Recognition of a phosphonooxypentanedione isomerase by a nanobody

The target is (4S)-4-hydroxy-5-phosphonooxypentane-2,3-dione isomerase: MFAVVVTLNFDPATEDEFMPLMRENVRATFHNEPGCHQFDLCTDPDRPGEVFLYETYEDAAAFQTHLKTPHFLAFDAAVQHLVTGRDVRTFVNVSAHPNPNAATQ

The starting nanobody, numbered sequentially along its chain, is: DVQLVESGGGLVQPGGSLRLSCAASGFTFSDYVMGWFRQAPGKEREFIGAISADGSDTFYAVSEKGRFTISRDNSKNTLYLQMNSLRPEDTAVYYCAALRVDEETYTTIYYWGQGTLVTVSS

This is the structural model for those sequences.
Amino acid sequence: MFAVVVTLNFDPATEDEFMPLMRENVRATFHNEPGCHQFDLCTDPDRPGEVFLYETYEDAAAFQTHLKTPHFLAFDAAVQHLVTGRDVRTFVNVSAHPNPNAATQ
Amino acid sequence: DVQLVESGGGLVQPGGSLRLSCAASGFTFSDYVMGWFRQAPGKEREFIGAISADGSDTFYAVSEKGRFTISRDNSKNTLYLQMNSLRPEDTAVYYCAALRVDEETYTTIYYWGQGTLVTVSS
């Protein structure tokens, strides 16, 4: 399991342009990439103009495949002029702990 | 070193079709994701769509609504854009691009062609 943690910043005044593009990137990644296991888009109303992404992949090669997909490159091209900050961190060691209280069925 | 040359632009009537070509040289074409963009006067450059390095996967901007088809021929180092049902609002300079992500900054690096003008007018 390979984890990728992304923080993107953008001008809050451009939210109506940025967020639909981000939601499409999330949808396309999860539906078109079998090597992507989790792709969470997080926002907080107290921090406008910030999104946080928690992504997990089969391995580092699956993440490299993601970086070469047409939908990721389309997203990046469409938001490049909107992004004011970007931080990306990767983790090769992930200890996943399933919730023991998850409902059966 | 990287050269991308678009061709096939011109004047076309509304409802018509046009096929653009992008000839690539100076790099290993089959290793790159390729994209089409356009820029209307006074507008920002707009993404049209992209195609994977081996041609097996395509992605289109929602605004195109199935009128445009991207293809590539890796044996000829050529990218194509088939445009159908053209409208006056499709008038723009059309650019091809080779794309890669910088693995250190995770930003997309673009290698642009010089563009070909498409004019849709009656």
């Amino acid at each position: 399991m390979f984890a990728v943690v992304v923080t993107l910043n953008f001008d809050p005044a451009t939210e109506d342009e940025f967020m639909p593009l981000m939601r499409e990137n999330v949808r396309a990644t999860f539906h078109n990439e079998p090597g992507c296991h989790q792709f969470d888009l997080c926002t907080d109303p107290d921090r406008p103009g910030e999104v946080f992404l928690y992504e997990t992949y089969e391995d580092a090669a699956a993440f490299q495949t993601h970086l070469k997909t047409p939908h990721f490159l389309a997203f990046d091209a469409a938001v490049q002029h909107l992004v004011t900050g970007r931080d990306v961190r990767t983790f090769v060691n992930v200890s996943a702990h399933p919730n023991p209280n998850a409902a059966t069925q | 070193d990287v050269q991308l040359v678009e061709s096939g632009g011109g004047l076309v009537q509304p409802g018509g079709s046009l096929r653009l070509s992008c000839a690539a040289s100076g790099f290993t074409f089959s290793d790159y994701v390729m994209g089409w963009f356009r820029q209307a006067p006074g507008k920002e450059r707009e993404f049209i769509g992209a195609i994977s390095a081996d041609g097996s996967d395509t992605f289109y901007a929602v605004s195109e609504k199935g009128r445009f088809t991207i293809s590539r021929d890796n044996s000829k180092n050529t990218l194509y854009l088939q445009m159908n049902s053209l409208r006056p609002e499709d008038t723009a300079v059309y650019y091809c691009a080779a794309l890669r992500v910088d693995e250190e900054t995770y930003t997309t690096i673009y290698y642009w062609g010089q563009g070909t003008l498409v004019t849709v007018s009656s």

Every structure and every outcome described here comes from computational prediction, and none has been measured.

The first step makes S52G in CDR2 and V101L in CDR3 of the starting nanobody, which serves as the template, and is predicted to leave binding about the same. Glycine gives up most of the serine's contact with target P70. Leucine keeps the valine's contact with target L67 and trades F72 for L73, apparently an even exchange of nonpolar partners. Neither substitution is kept.

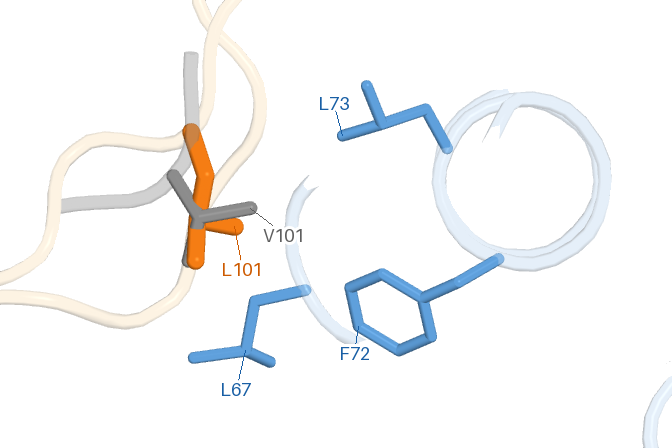
V101L beside target L67, F72 and L73, with the old side chain gray, the new one orange and target residues blue. Throughout, dashed lines are the polar contacts of just the one model drawn; the description keeps to bonds found in a majority of the models.

V101W and E103Q, both in CDR3, are together predicted to boost binding. Tryptophan still rests against target L67 and F72 and extends to D76. Glutamine forms a hydrogen bond with target Q64, which the glutamate only grazes. Either the larger ring or the new bond could account for the gain, which comes despite lost packing elsewhere, including that of binder Y106 on target F63. This variant becomes the template.

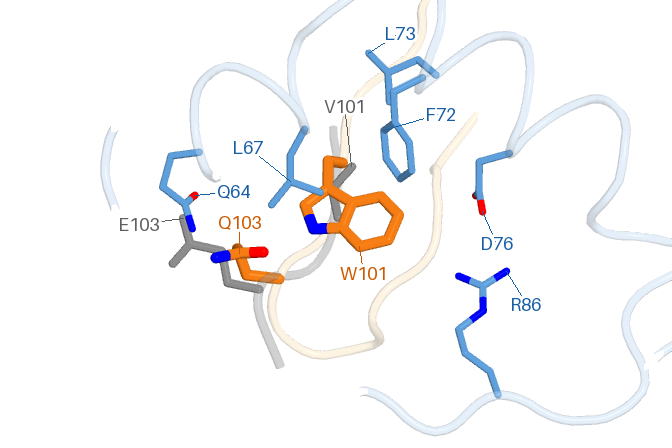
V101W and E103Q with target Q64, L67, F72 and D76.

The CDR3 pair R100W and W101M has little effect on predicted binding. Methionine preserves the packing on target L67 and F72 without reaching D76, which suggests that position 101 does not need an aromatic ring. At binder position 100, arginine and tryptophan alike only brush target L73. The template is unchanged.

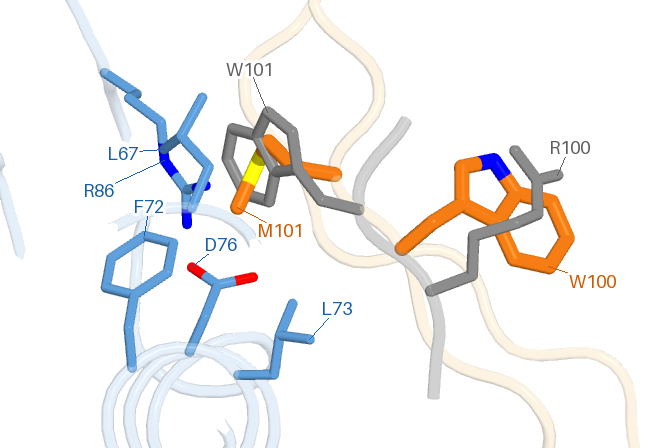
R100W and W101M with target L67, F72, L73 and D76.

With I51T in CDR2 and Y110F in CDR3, the complex is predicted to be about as stable as before. Binder residue 51 scarcely reaches target P70 in either form. Phenylalanine lies against target A77 as tyrosine does, and the hydroxyl it lacks makes no hydrogen bond to the target in this template. The pair is set aside.

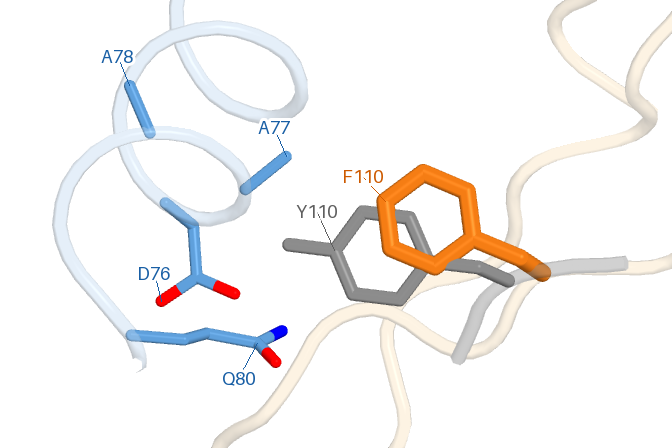
Y110F with target D76, A77 and Q80.

T108P, made alone in CDR3, is predicted to stabilize the complex greatly. Threonine packs against target L73 and D76 and hydrogen bonds to D76 and Q80, whereas proline only skims D76, Q80 and R86. The gains appear in neighboring residues: binder Y110 now hydrogen bonds to target D76, binder W101 reaches target R86, and binder Y106 regains target F63 while losing its backbone bond to R86. Proline restricts the backbone, so it may hold the loop in a shape that presents these side chains better. P108 enters the template.

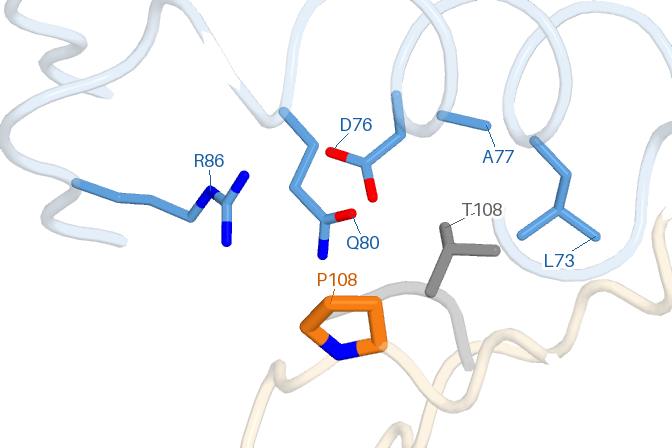
T108P with target L73, D76, Q80 and R86.

Combining D57S in CDR2 with Y110K is predicted to diminish binding. Serine withdraws from target P70. Lysine stays against target A77 and Q80 and hydrogen bonds to Q80, but loses the tyrosine's bond and packing with D76. Binder Y106 also leaves target F63. The new bond seems a poor substitute for these losses, and the template stands.

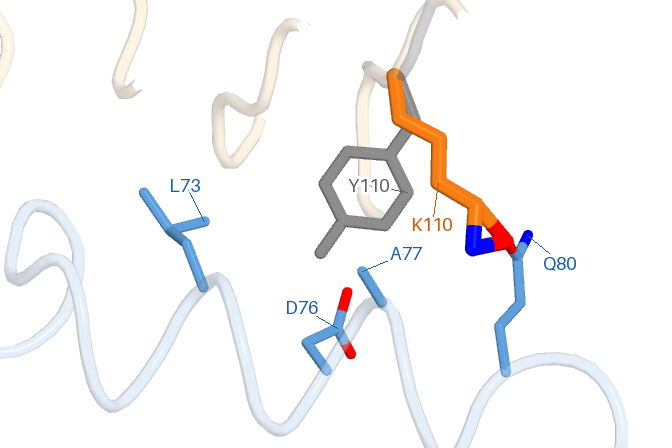
Y110K with target D76, A77 and Q80.

R100S with Y110F is predicted to destabilize the complex severely. Binder position 100 remains marginal, while phenylalanine loses target D76 and A77 and keeps only Q80. Binder Y106 again parts from target F63. Y110F is tolerated in the earlier template, but here the hydroxyl has a bonding partner, which may explain the difference. A cost from R100S cannot be excluded, and neither is retained.

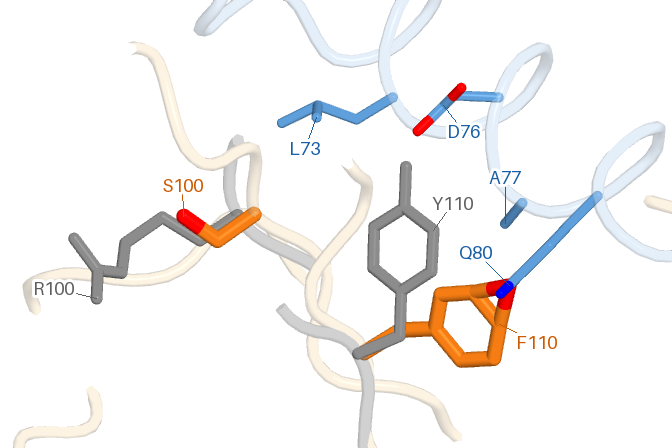
R100S and Y110F with target L73, D76, A77 and Q80.

The next step, R100Y with Y110S, is predicted to diminish binding. Tyrosine at 100 hardly engages target L73. Serine at 110 hydrogen bonds to target Q80, but gives up the bond to D76 and the ring's packing along the target helix, and binder Y106 loses target F63. A hydroxyl on so short a side chain seems unable to replace that of tyrosine. The template keeps R100 and Y110.

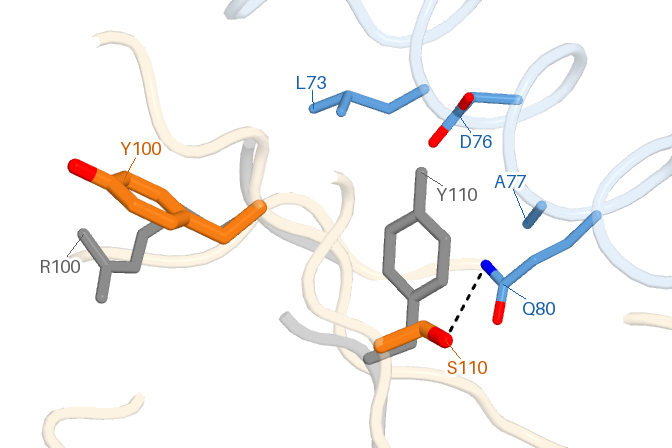
R100Y and Y110S with target L73, D76, A77 and Q80.

D57E leaves predicted binding essentially unchanged. The longer acid carries the same charge and lies against target P70 as aspartate does, finding no new partner with its extra reach. It is not carried forward.

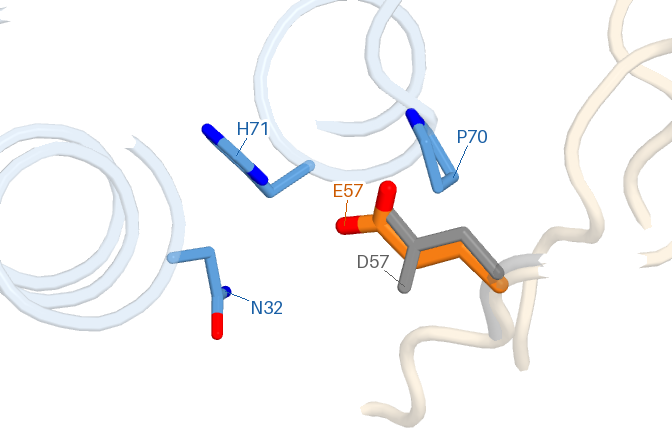
D57E with target N32, P70 and H71.

I51D and D57A, both in CDR2, are predicted neither to stabilize nor to destabilize the complex. Binder residue 51 stays at the fringe, and alanine still meets target P70, so the acid at 57 appears dispensable. Elsewhere, gains such as binder F37 against target L73 and A77 may offset the departure of binder F59 from target E24 and A28. The template stays as it is.

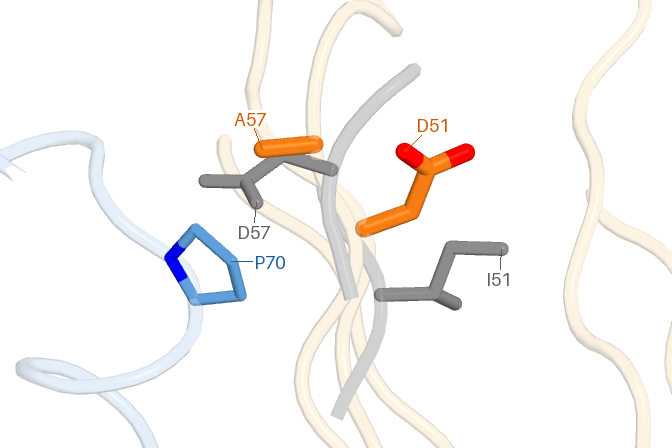
I51D and D57A with target P70.

Pairing R100W with Y110L is predicted to destabilize the complex. Tryptophan picks up target K68, but leucine holds only target A77, losing Q80 and the hydrogen bond to D76. Binder W101 and Y106 also lose target R86 and F63, respectively. The pair is dropped. Every replacement of Y110 in the proline template breaks the D76 bond and fares worse, which points to the tyrosine, although each comes with a second substitution.

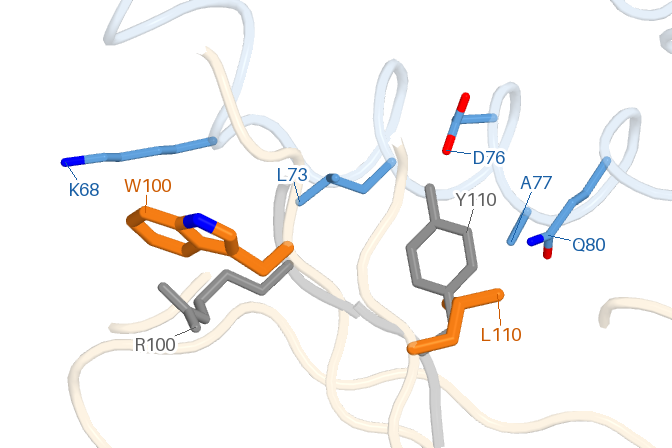
R100W and Y110L with target K68, D76, A77 and Q80.

On its own, Q103N in CDR3 is predicted to diminish binding. Asparagine keeps a hydrogen bond to target Q64 but, being a methylene shorter, no longer packs against it. Binder Y106 loses target F63, and new contacts elsewhere do not compensate. Reach and packing may therefore matter more at 103 than the hydrogen bond. Glutamine stays in the template.

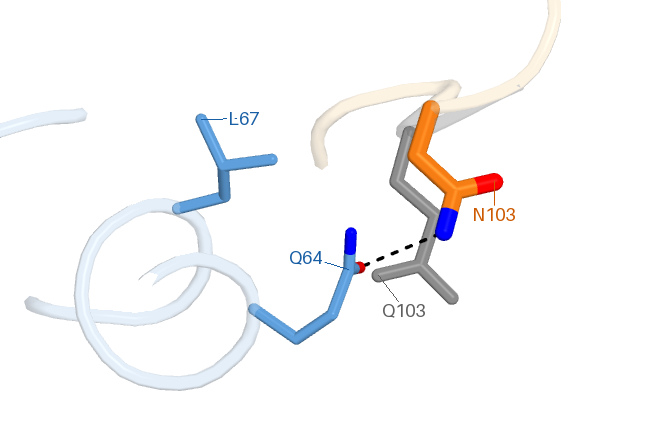
Q103N with target Q64 and L67.

L99I, near the base of CDR3, makes no clear difference to predicted binding. Isoleucine keeps target L73 and loses A77, which binder F37 now touches. The nonpolar packing seems to be redistributed with no net benefit, and leucine is retained.

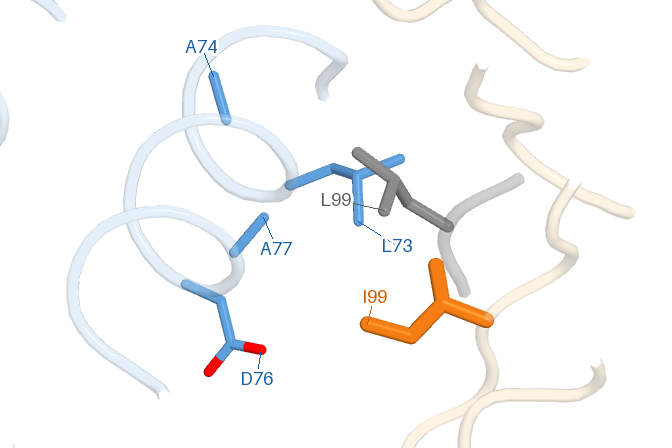
L99I with target L73 and A77.

F59R in CDR2 and P108L in CDR3 are predicted to diminish binding sharply. Arginine stays against target P70 and H71 and forms a salt bridge with E24, but loses A28 and brings its positive charge close to target R27. Leucine packs against target L73, D76 and A77 more fully than proline, yet lacks its backbone constraint. Charge repulsion, a looser loop or both could be responsible. Neither substitution is kept.

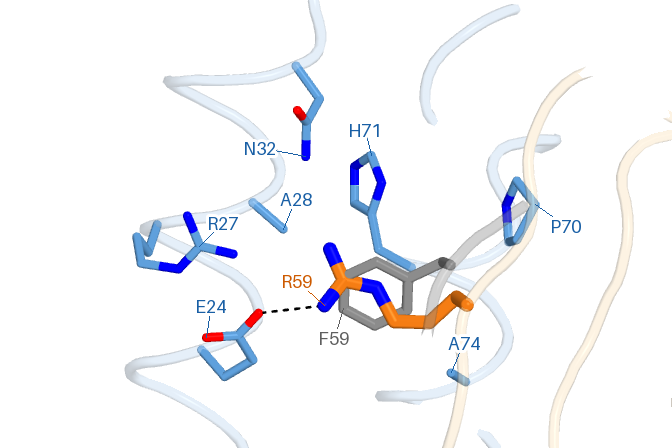
F59R with target E24, R27, A28, P70 and H71.

The single CDR2 substitution A50K is predicted to destabilize the complex greatly. Alanine sits directly against target P70. The lysine variant cannot be placed reliably on the target, so its contacts are unknown, but a long, charged side chain plausibly has no room at this site. The template keeps alanine.

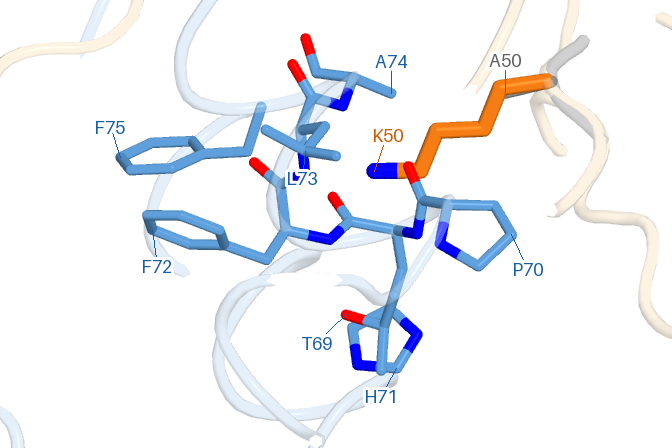
A50K laid onto the template's pose, with target P70, L73 and A74.

Together, W101I and Q103L in CDR3 are predicted to boost binding. Isoleucine retains the nonpolar target residues L67, F72 and L73 and releases the charged D76 and R86. Leucine cannot hydrogen bond to target Q64 through its side chain, but packs against it and adds L67. Aliphatic side chains appear to suit this patch, though the credit cannot be divided between them. Both enter the template.

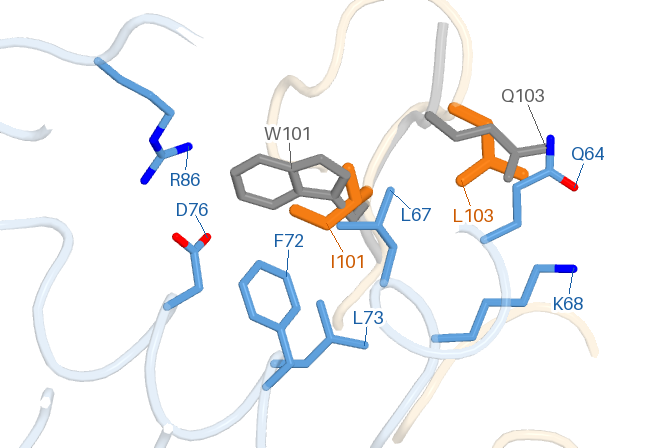
W101I and Q103L with target Q64, L67, F72 and L73.

A50L with D57L is predicted to diminish binding by a wide margin. Leucine at 50 adds target L73 and A74 to the alanine's contact with P70, and leucine at 57 stays on P70. Binder V33 and S52, however, both lose that proline. Bulk at 50 may wedge the surfaces apart, in keeping with A50K, although D57L could contribute. The pair is discarded.

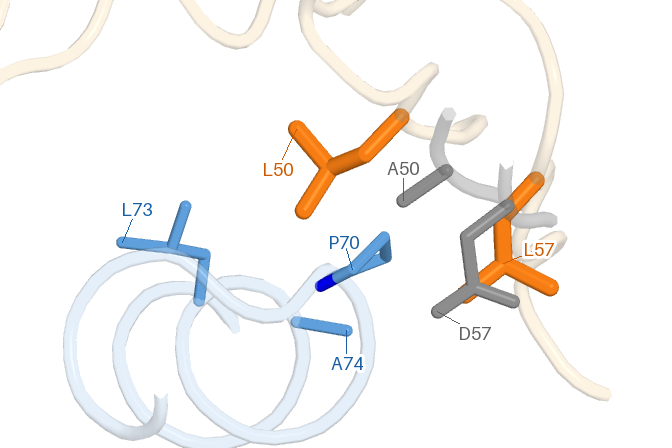
A50L and D57L with target P70, L73 and A74.

Predicted stability holds about level with S52A in CDR2. Alanine rests on target P70 just as serine does, suggesting that the hydroxyl contributes little. The template keeps serine.

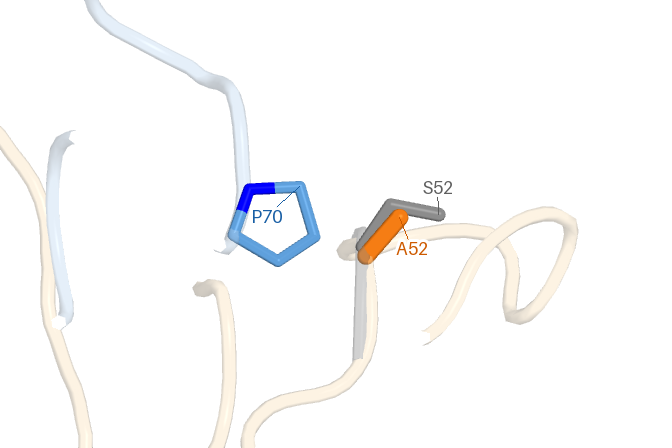
S52A with target P70.

Y106F in CDR3 is predicted to leave binding much as it is. Both rings lie against target F63, L67, V88 and T90, so the aromatic surface probably does the work here, with little need for the hydroxyl. Tyrosine is retained.

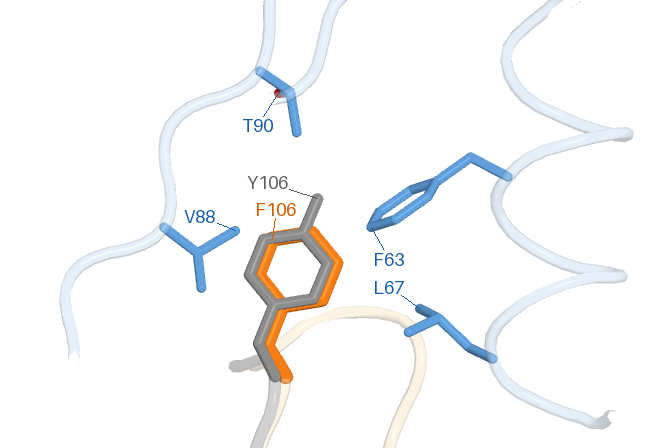
Y106F with target F63, L67, V88 and T90.

The best design of the series differs from the start by V101I, E103L and T108P, and is predicted to bind far better: DVQLVESGGGLVQPGGSLRLSCAASGFTFSDYVMGWFRQAPGKEREFIGAISADGSDTFYAVSEKGRFTISRDNSKNTLYLQMNSLRPEDTAVYYCAALRIDLETYTPIYYWGQGTLVTVSS

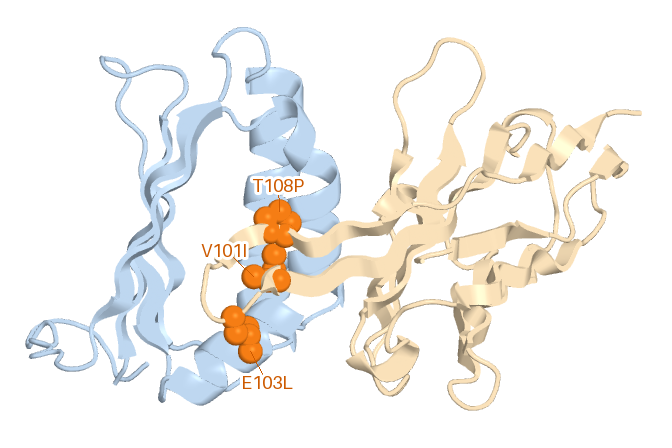
The whole final complex, with the target pale blue, the binder pale orange and side chains that differ from the start as orange spheres.

On this target, the predictions favor a binder whose CDR3 covers a largely nonpolar surface. Isoleucine at binder position 101 and leucine at 103 together suit target Q64, L67, F72 and L73. An aromatic ring at 106 covers target F63, L67, V88 and T90, and either leucine or isoleucine at 99 meets target L73. Proline at 108 gives the clearest single gain, probably through loop shape. Alongside it, tyrosine is favored at 110, where it both packs on the target helix and hydrogen bonds to D76.

Around target P70, the predictions favor keeping the small alanine at binder position 50 and, less certainly, phenylalanine at 59, while 51, 52 and 57 accept modest changes without benefit. They disfavor long or bulky side chains at 50, shortening glutamine to asparagine at 103, and replacing Y110 once its hydroxyl has a partner. They also disfavor a variant that puts positive charge beside target R27 and gives up the binder's proline at 108.